Client: The target is a DUF664 domain-containing protein from Flavobacteriales, and the site is a patch of its helices and loops.

Target sequence: MKDFLNDIFEYHYFYNQKLVAEFETHQEKIPQSTFNLFCHCLNAHQIWNARILKEEKFEVHQLHHLKDLPQLIDKNHAKTLQIIKEFDLAQVIPYQNSKGKSFSNSIRDILYHIANHYTHHKGQIVADFRRNKIEPLVTDYIFYKRDN

Starting minibinder: SLLPLLSSPSGKRKLSLAEQEAFVREFVRELRREKRREAGGAGAAEVDRKADAFAEDQLRTVRWFAEDDDEDSQMSAEELAKAIREIVEEHGRF

Predicted structure:
């Protein structure tokens, strides 16, 4: 299970770096909403890591400057690899939403949620690149595994 | 006017999607008036076209966030105003 999760997050880390390069290259063509959605993915990743590690959380809709995203991507990735290495994946994490309502989920389910959340929104981001006449990244997991 | 929404306890209330859309449209309408005054009339058609495109883009953002079907993804009037101002003033996008 831990090796599988490491592979999944290496896949997302690889494409997060590729997406930064796409935003850098095509900054004038890519709508702000597409960039906001990428920031949202990175915020959600940080928030879930922070809930597990009991650290300060970002806001869900927080914006970042493009120049700062590589550091955020690296930090999120390092924190997730630390969690996979050091925690029992069956450990249950209590947390609250912004209205103070209480929930709990296992670390395994949280990590899968982070990965699934990325897949969902990266599909939207790539589709939006196509709408704006940018060559879409090929993000299919199986194609990534052929080359990696 | 958006001032009562921003300066009262209601400005912190999380808005439904329909309320967020209405707030975005009204906030961009106020920004459009501000930008028209700065353009001096001669650039009004361009300001209007930019405002329409900007409003549609912000509407896409709130709609995408609503897809998470999570109250944490809903924004208050204060949060929306802050986010839109940040885009305009710090990211140069209108």
């Amino acid at each position: 299970m831990k090796d599988f999760l490491n592979d999944i997050f290496e896949y997302h880390y690889f494409y997060n770096q590729k997406l930064v390069a796409e935003f850098e290259t095509h900054q004038e063509k890519i709508p702000q909403s597409t960039f906001n959605l990428f920031c949202h993915c990175l915020n959600a990743h940080q928030i879930w890591n922070a809930r597990i590690l009991k650290e300060e959380k970002f806001e869900v809709h927080q914006l970042h400057h493009l120049k700062d995203l590589p550091q955020l991507i690296d930090k999120n990735h390092a924190k997730t690899l630390q969690i996979i290495k050091e925690f029992d994946l069956a450990q249950v994490i209590p947390y609250q939403n912004s209205k103070g309502k209480s929930f709990s989920n296992s670390i395994r389910d949280i990590l899968y949620h982070i990965a699934n959340h990325y897949t969902h929104h990266k599909g939207q981001i790539v589709a939006d690149f196509r709408r704006n006449k940018i060559e879409p990244l090929v993000t299919d997991y199986i194609f990534y595994k052929r080359d990696n | 006017s958006l001032l009562p929404l921003l300066s009262s306890p209601s400005g912190k209330r999380k808005l439904s999607l329909a309320e967020q859309e209405a707030f975005v449209r009204e906030f961009v309408r106020e920004l459009r008036r501000e930008k028209r005054r700065e353009a001096g009339g001669a650039g009004a058609a361009e300001v209007d076209r930019k405002a329409d495109a900007f409003a549609e883009d912000q509407l896409r953002t709130v709609r995408w966030f609503a897809e998470d079907d999570d109250e944490d993804s809903q924004m208050s009037a204060e949060e929306l105003a802050k986010a839109i101002r940040e885009i305009v003033e710090e990211h140069g996008r209108f």

Consultant: The binder meets that patch with its third and fourth helices and nearby loops. Every structure and effect here comes from computational prediction, not measurement. Each mutant is built on the incumbent, the best design so far, and compared with it.

Client: Is K14Q, D57L, D68Y and D72Y together a gain, a loss or neutral for binding?

Consultant: A large predicted loss, with no reliable placement on the target. Three binder aspartates go: Asp57 hydrogen-bonds to target Gln32 and Ser33, Asp68 to target His40 and His121, and Asp72 pairs with target Arg51. Greasy or aromatic replacements probably suit these polar partners poorly.

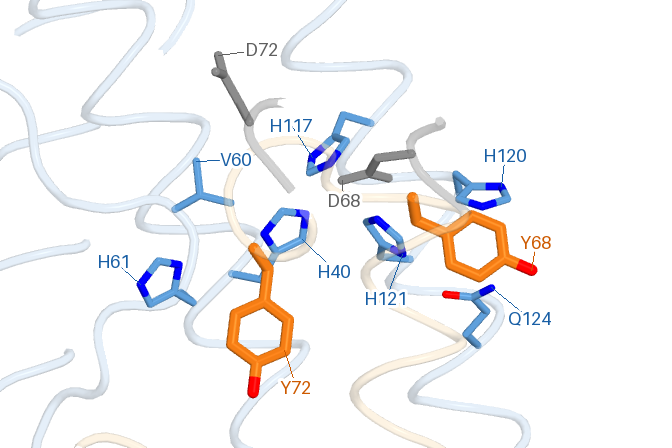
D68Y and D72Y laid onto the earlier pose, old side chains gray and new orange, with target residues including His40, His61 and His121 in blue. In every panel, a dashed line is a polar contact in that particular model; a bond that most other predictions lack is treated as absent in the text.

Client: Should I expect T61S, W64R, E86L and I87Y to leave binding intact, or change it?

Consultant: Expect a change for the worse. In helix 3, binder Ser61 lacks threonine's hydrogen bond to target Asn36, while Arg64 forms a salt bridge with target Asp128 but approaches positive Arg131. In helix 4, binder Tyr87 loses target Leu63. The blame can't be divided.

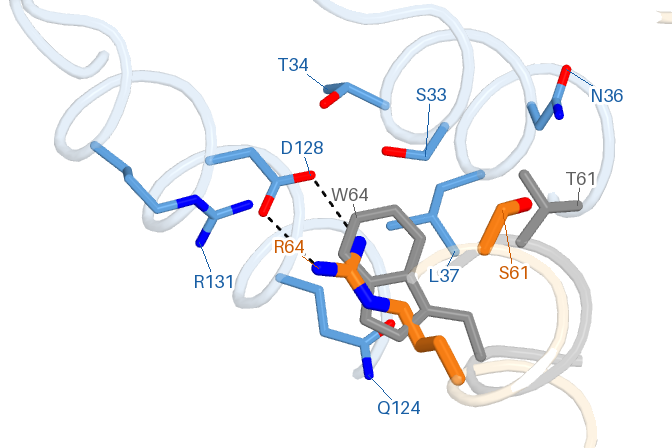
W64R and T61S, with target Asn36, Asp128 and Arg131.

Client: Do D57N and E71D do anything to binding at all?

Consultant: Yes, they're predicted to weaken it. Binder Asn57 keeps a hydrogen bond to target Ser33 but loses aspartate's bonds to the target backbone. That may outweigh the salt bridge from binder loop residue Asp71 to target Lys99.

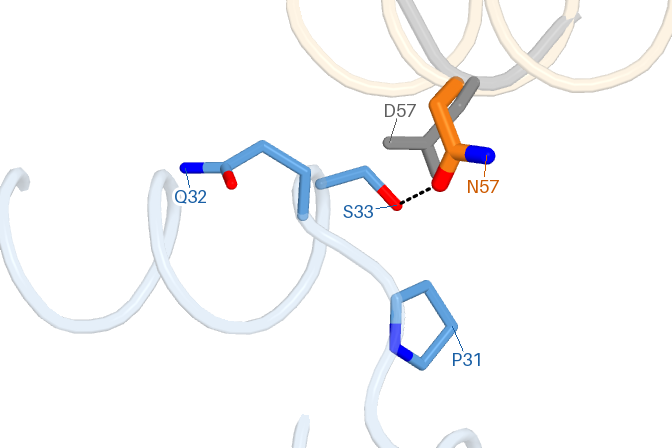
D57N, with target Pro31, Gln32 and Ser33.

Client: What verdict would you give D57P?

Consultant: Very unfavourable; modelled binding falls sharply, and no dependable complex emerges. Proline can't reproduce aspartate's hydrogen bonds to target Gln32 and Ser33, and may also distort helix 3.

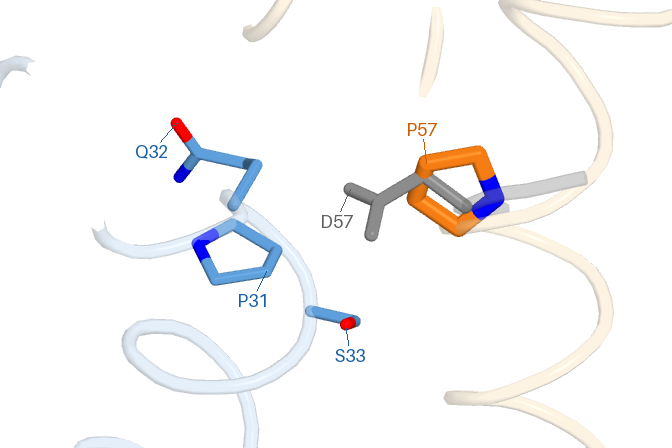
D57P, with target Pro31, Gln32 and Ser33.

Client: Does the T61H mutant retain less affinity than the incumbent?

Consultant: Yes, far less is predicted, and its placement is uncertain. Binder Thr61 touches and hydrogen-bonds to target Asn36; a histidine ring may be too bulky there.

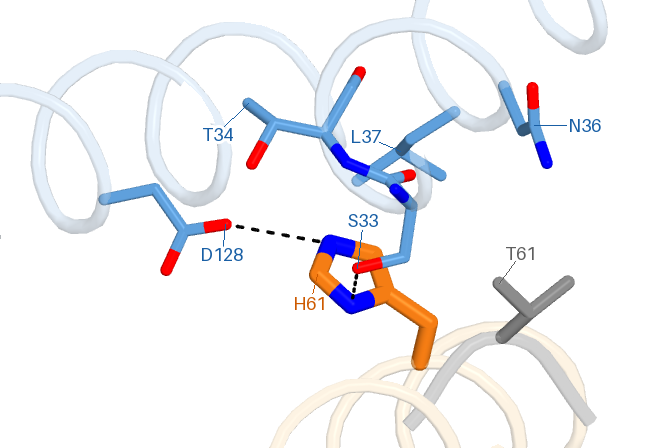
T61H, with target Ser33, Asn36 and Leu37.

Client: Label F65T with I87Q as gain, loss or neutral.

Consultant: A predicted loss. Binder Thr65, in helix 3, still meets target His40 and His61, but offers less surface than phenylalanine. Binder Gln87 trades contact with target Gln32 for a hydrogen bond to Asn36. Reduced nonpolar packing is a plausible cause.

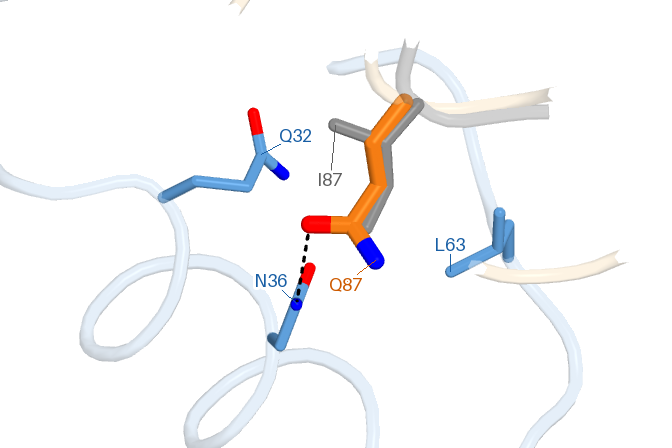
I87Q, with target Gln32, Asn36 and Leu63.

Client: Would I87Y alone leave binding intact, or change it?

Consultant: Change it, much for the worse, in the prediction. Binder Ile87 rests against target Gln32 and Leu63; tyrosine keeps only Gln32. Binder Glu86 and His91 also lose their contacts, suggesting the ring unseats this end of helix 4.

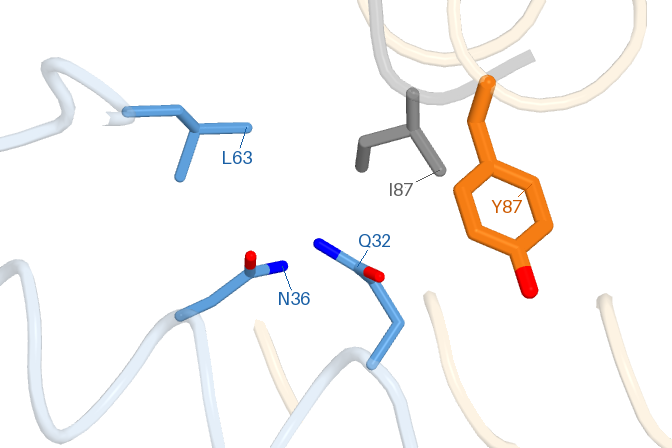
I87Y, with target Gln32, Asn36 and Leu63.

Client: Do W64H, F65T, E71T and H91S affect binding at all?

Consultant: Yes, they greatly weaken computed binding. Binder position 64 loses target Ser33, Thr34 and Asp128, position 65 loses target His61, and positions 71 and 91 let go of target Lys99 and His65, respectively. The smaller side chains probably cover too little of the site.

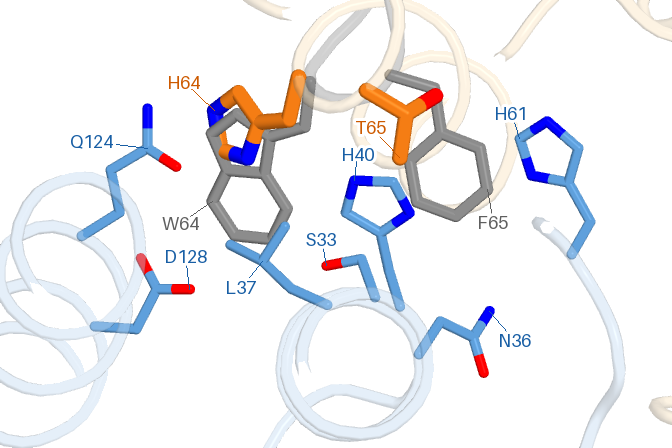
W64H and F65T, with target Leu37, His40, His61 and Asp128.

Client: What's your verdict on K14R with E79F?

Consultant: Unfavourable; predicted binding goes down. Binder position 14 still only grazes target Ser98. In helix 4, Phe79 removes a negative charge near target Glu59 and keeps touching target His61. Contacts shift both ways elsewhere, leaving no clear explanation.

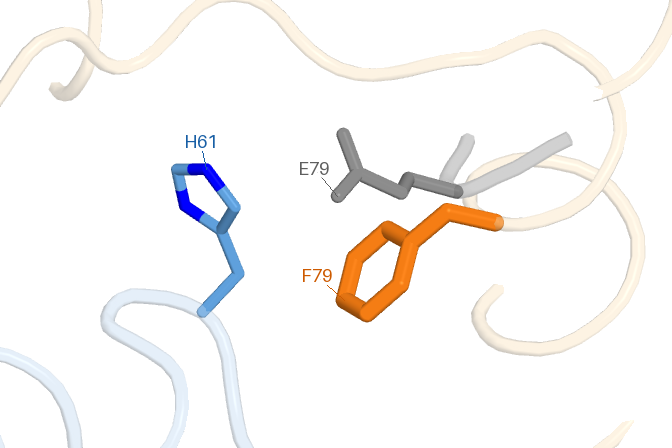
E79F, with target His61.

Client: Does the mutant with F65H, D68Q, D72F and I87Y retain less affinity than the incumbent?

Consultant: Yes, far less as modelled, with no trustworthy binding arrangement. It includes I87Y, already harmful alone, and removes the binder aspartates facing target His40, His121 and Arg51, which may add to the damage.

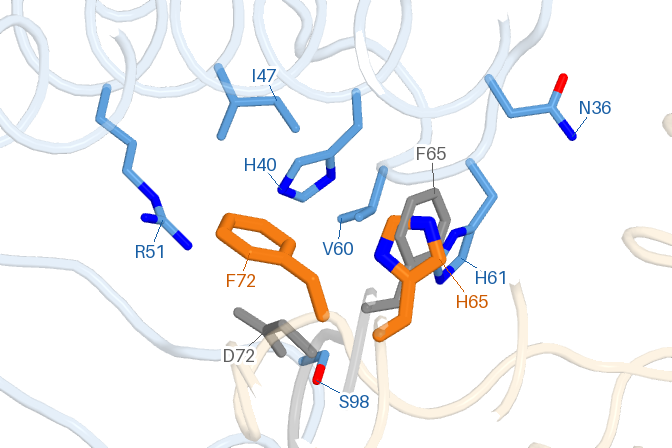
D72F and F65H, with target His40, Arg51, His61 and Ser98.

Client: Is A83F a gain, a loss or neutral?

Consultant: A predicted gain. Binder Ala83, in helix 4, scarcely reaches target Leu63, whereas phenylalanine lies against target Asn36, His61 and Leu63. Binder Phe65 also picks up target Asn36. The ring appears to fill unused space, and this mutant becomes the incumbent.

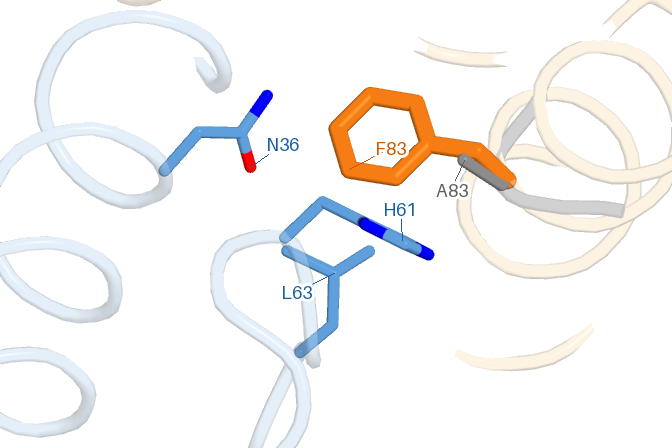
A83F, with target Asn36, His61 and Leu63.

Client: Should I expect E86Q with I87M to preserve binding, or change it?

Consultant: Expect it to worsen. Binder Gln86 still touches target Leu63, but binder Met87 doesn't. Isoleucine's branched shape may fit better than a flexible chain, though neither mutation is isolated.

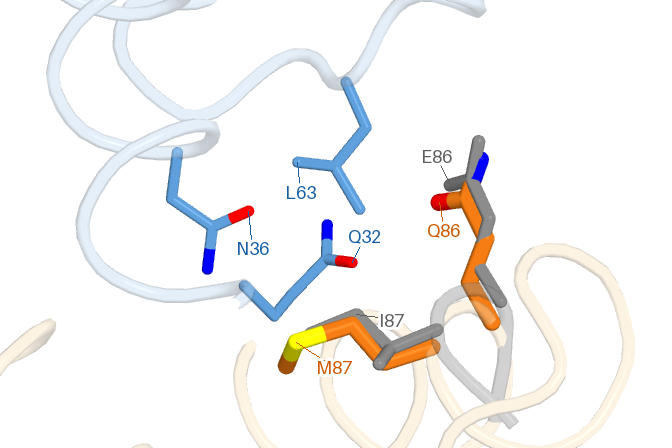
I87M and E86Q, with target Gln32, Asn36 and Leu63.

Client: Do M75H and R93Y do anything to binding?

Consultant: Yes, they're predicted to weaken it severely. In the binder's tail, Arg93 hydrogen-bonds to target Gln32 and the Ile30 backbone; tyrosine only brushes Gln32. Binder His75 adds a hydrogen bond to target His61, but this and other new contacts apparently can't compensate.

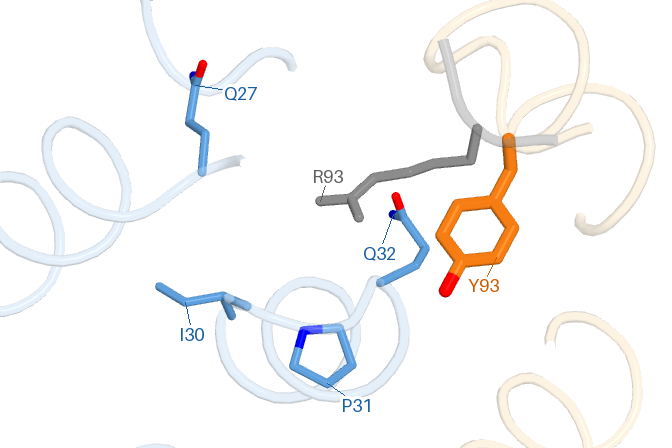
R93Y, with target Gln27, Ile30 and Gln32.

Client: How would you judge D70S with F83Y?

Consultant: Unfavourable; computed binding drops. Binder position 70 has no lasting target contact either way. Binder Tyr83 hydrogen-bonds to target Asn36, but binder positions 61, 65 and 83 all stop packing against that residue. The added hydroxyl may disturb a snug fit.

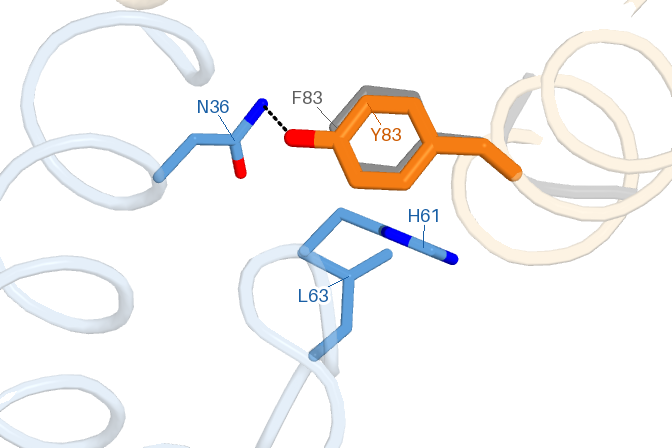
F83Y, with target Asn36, His61 and Leu63.

Client: With D68S, E71R, F83V and R93K, is less affinity retained than in the incumbent?

Consultant: Yes, less is predicted. Binder Ser68 gives up hydrogen bonds to target His40, His117 and His121, contacting His120 instead. Binder Arg71 loses the salt bridge to target Lys99, and binder Val83 seems too short to replace the ring. Binder Lys93 still bonds to the target backbone.

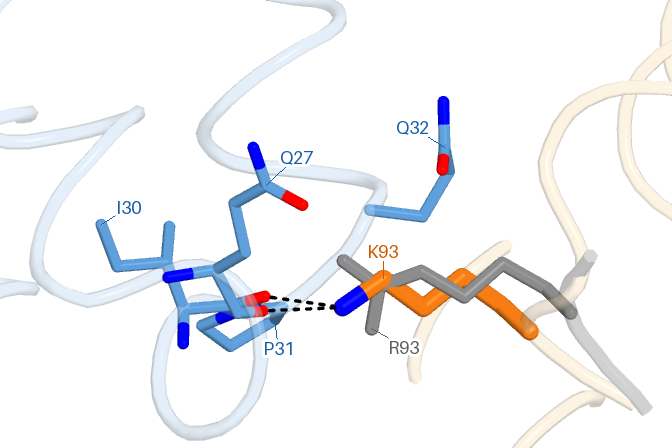
R93K, with target Gln27, Ile30 and Gln32.

Client: Label W64R, F65Y, Q74R and M75F together: gain, loss or neutral?

Consultant: A predicted gain, so all four join the incumbent. Binder Tyr65 keeps phenylalanine's contacts, adds target Leu37 and hydrogen-bonds to the target's Asn36 backbone. Binder Arg64 pairs with target Asp128, despite nearby Arg131. In the binder's loop, Arg74's backbone bonds to target His61, which Phe75 touches as methionine does. The new polar links may help, but none earns sole credit; W64R also appears in a losing mutant.

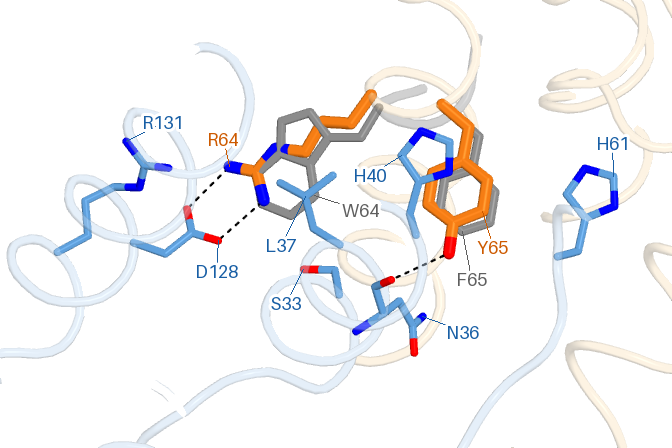
W64R and F65Y, with target Asn36, Leu37, Asp128 and Arg131.

Client: Should S10E with H91R leave binding intact, or change it?

Consultant: Change it for the better, by prediction, and both are carried forward. Binder position 91 swaps contact with target His65 for a hydrogen bond to the target's His64 backbone. Arginine's reach is the likelier cause, since binder position 10 never settles against the target, but the two aren't tested apart.

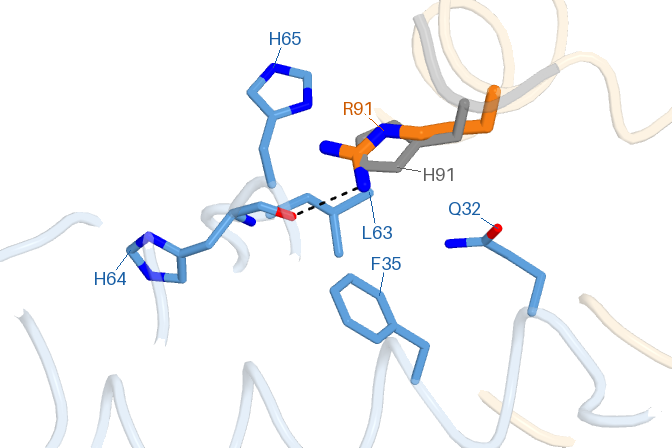
H91R, with target Leu63, His64 and His65.

Client: Do D57Y, Y65N, E67L and E90Y make any difference to binding?

Consultant: Yes, they weaken predicted binding drastically, leaving no credible docked structure. The likely cost is the hydrogen bonds of binder Asp57 and Tyr65, plus those from binder Glu67 to target His120 and Gln124. The incumbent stays.

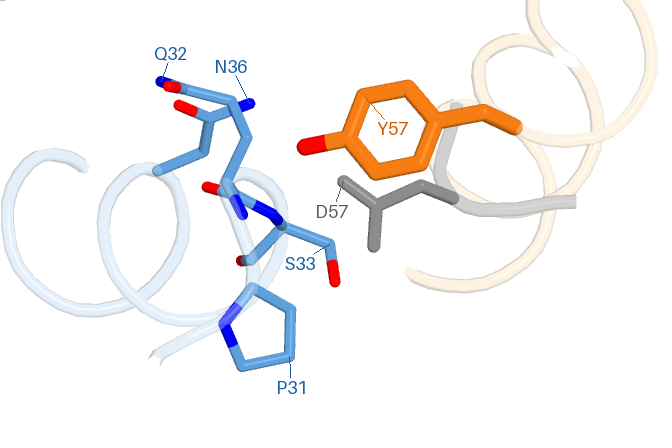
D57Y, with target Gln32, Ser33 and Asn36.

Client: Which design is best overall?

Consultant: The one carrying S10E, W64R, F65Y, Q74R, M75F, A83F and H91R. It's predicted to bind far better than the start, with a confidently modelled interface.

Final sequence: SLLPLLSSPEGKRKLSLAEQEAFVREFVRELRREKRREAGGAGAAEVDRKADAFAEDQLRTVRRYAEDDDEDSRFSAEELAKFIREIVEERGRF

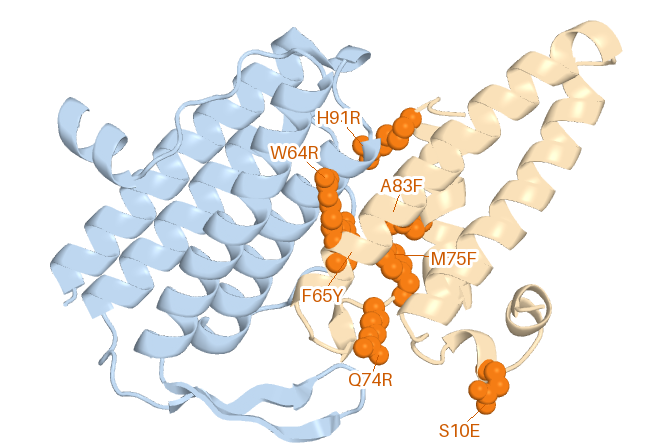
The whole final complex, target pale blue and binder pale orange, with side chains that differ from the start as orange spheres.

Client: So what does this target want from a binder?

Consultant: The predictions favor a largely polar helix 3: aspartate at 57 for the target's Gln32 and Ser33 backbone, threonine at 61 for its Asn36, and acids at 67 and 68 for its histidines. Arginine at 64 and tyrosine at 65 succeed as part of a group.

On helix 4, they favor phenylalanine at 83, the only gain traced to a single mutation, and isoleucine at 87, both against target Leu63. Binder arginines at 91 and 93 reach the target backbone, while loop acids at 71 and 72 engage target Lys99 and Ser98, though these positions are only tested in combinations.

Avoid proline at 57, histidine at 61 and tyrosine at 87, each very costly alone in the predictions. Be wary, too, of trading close packing for a new hydrogen bond at 83 or 87.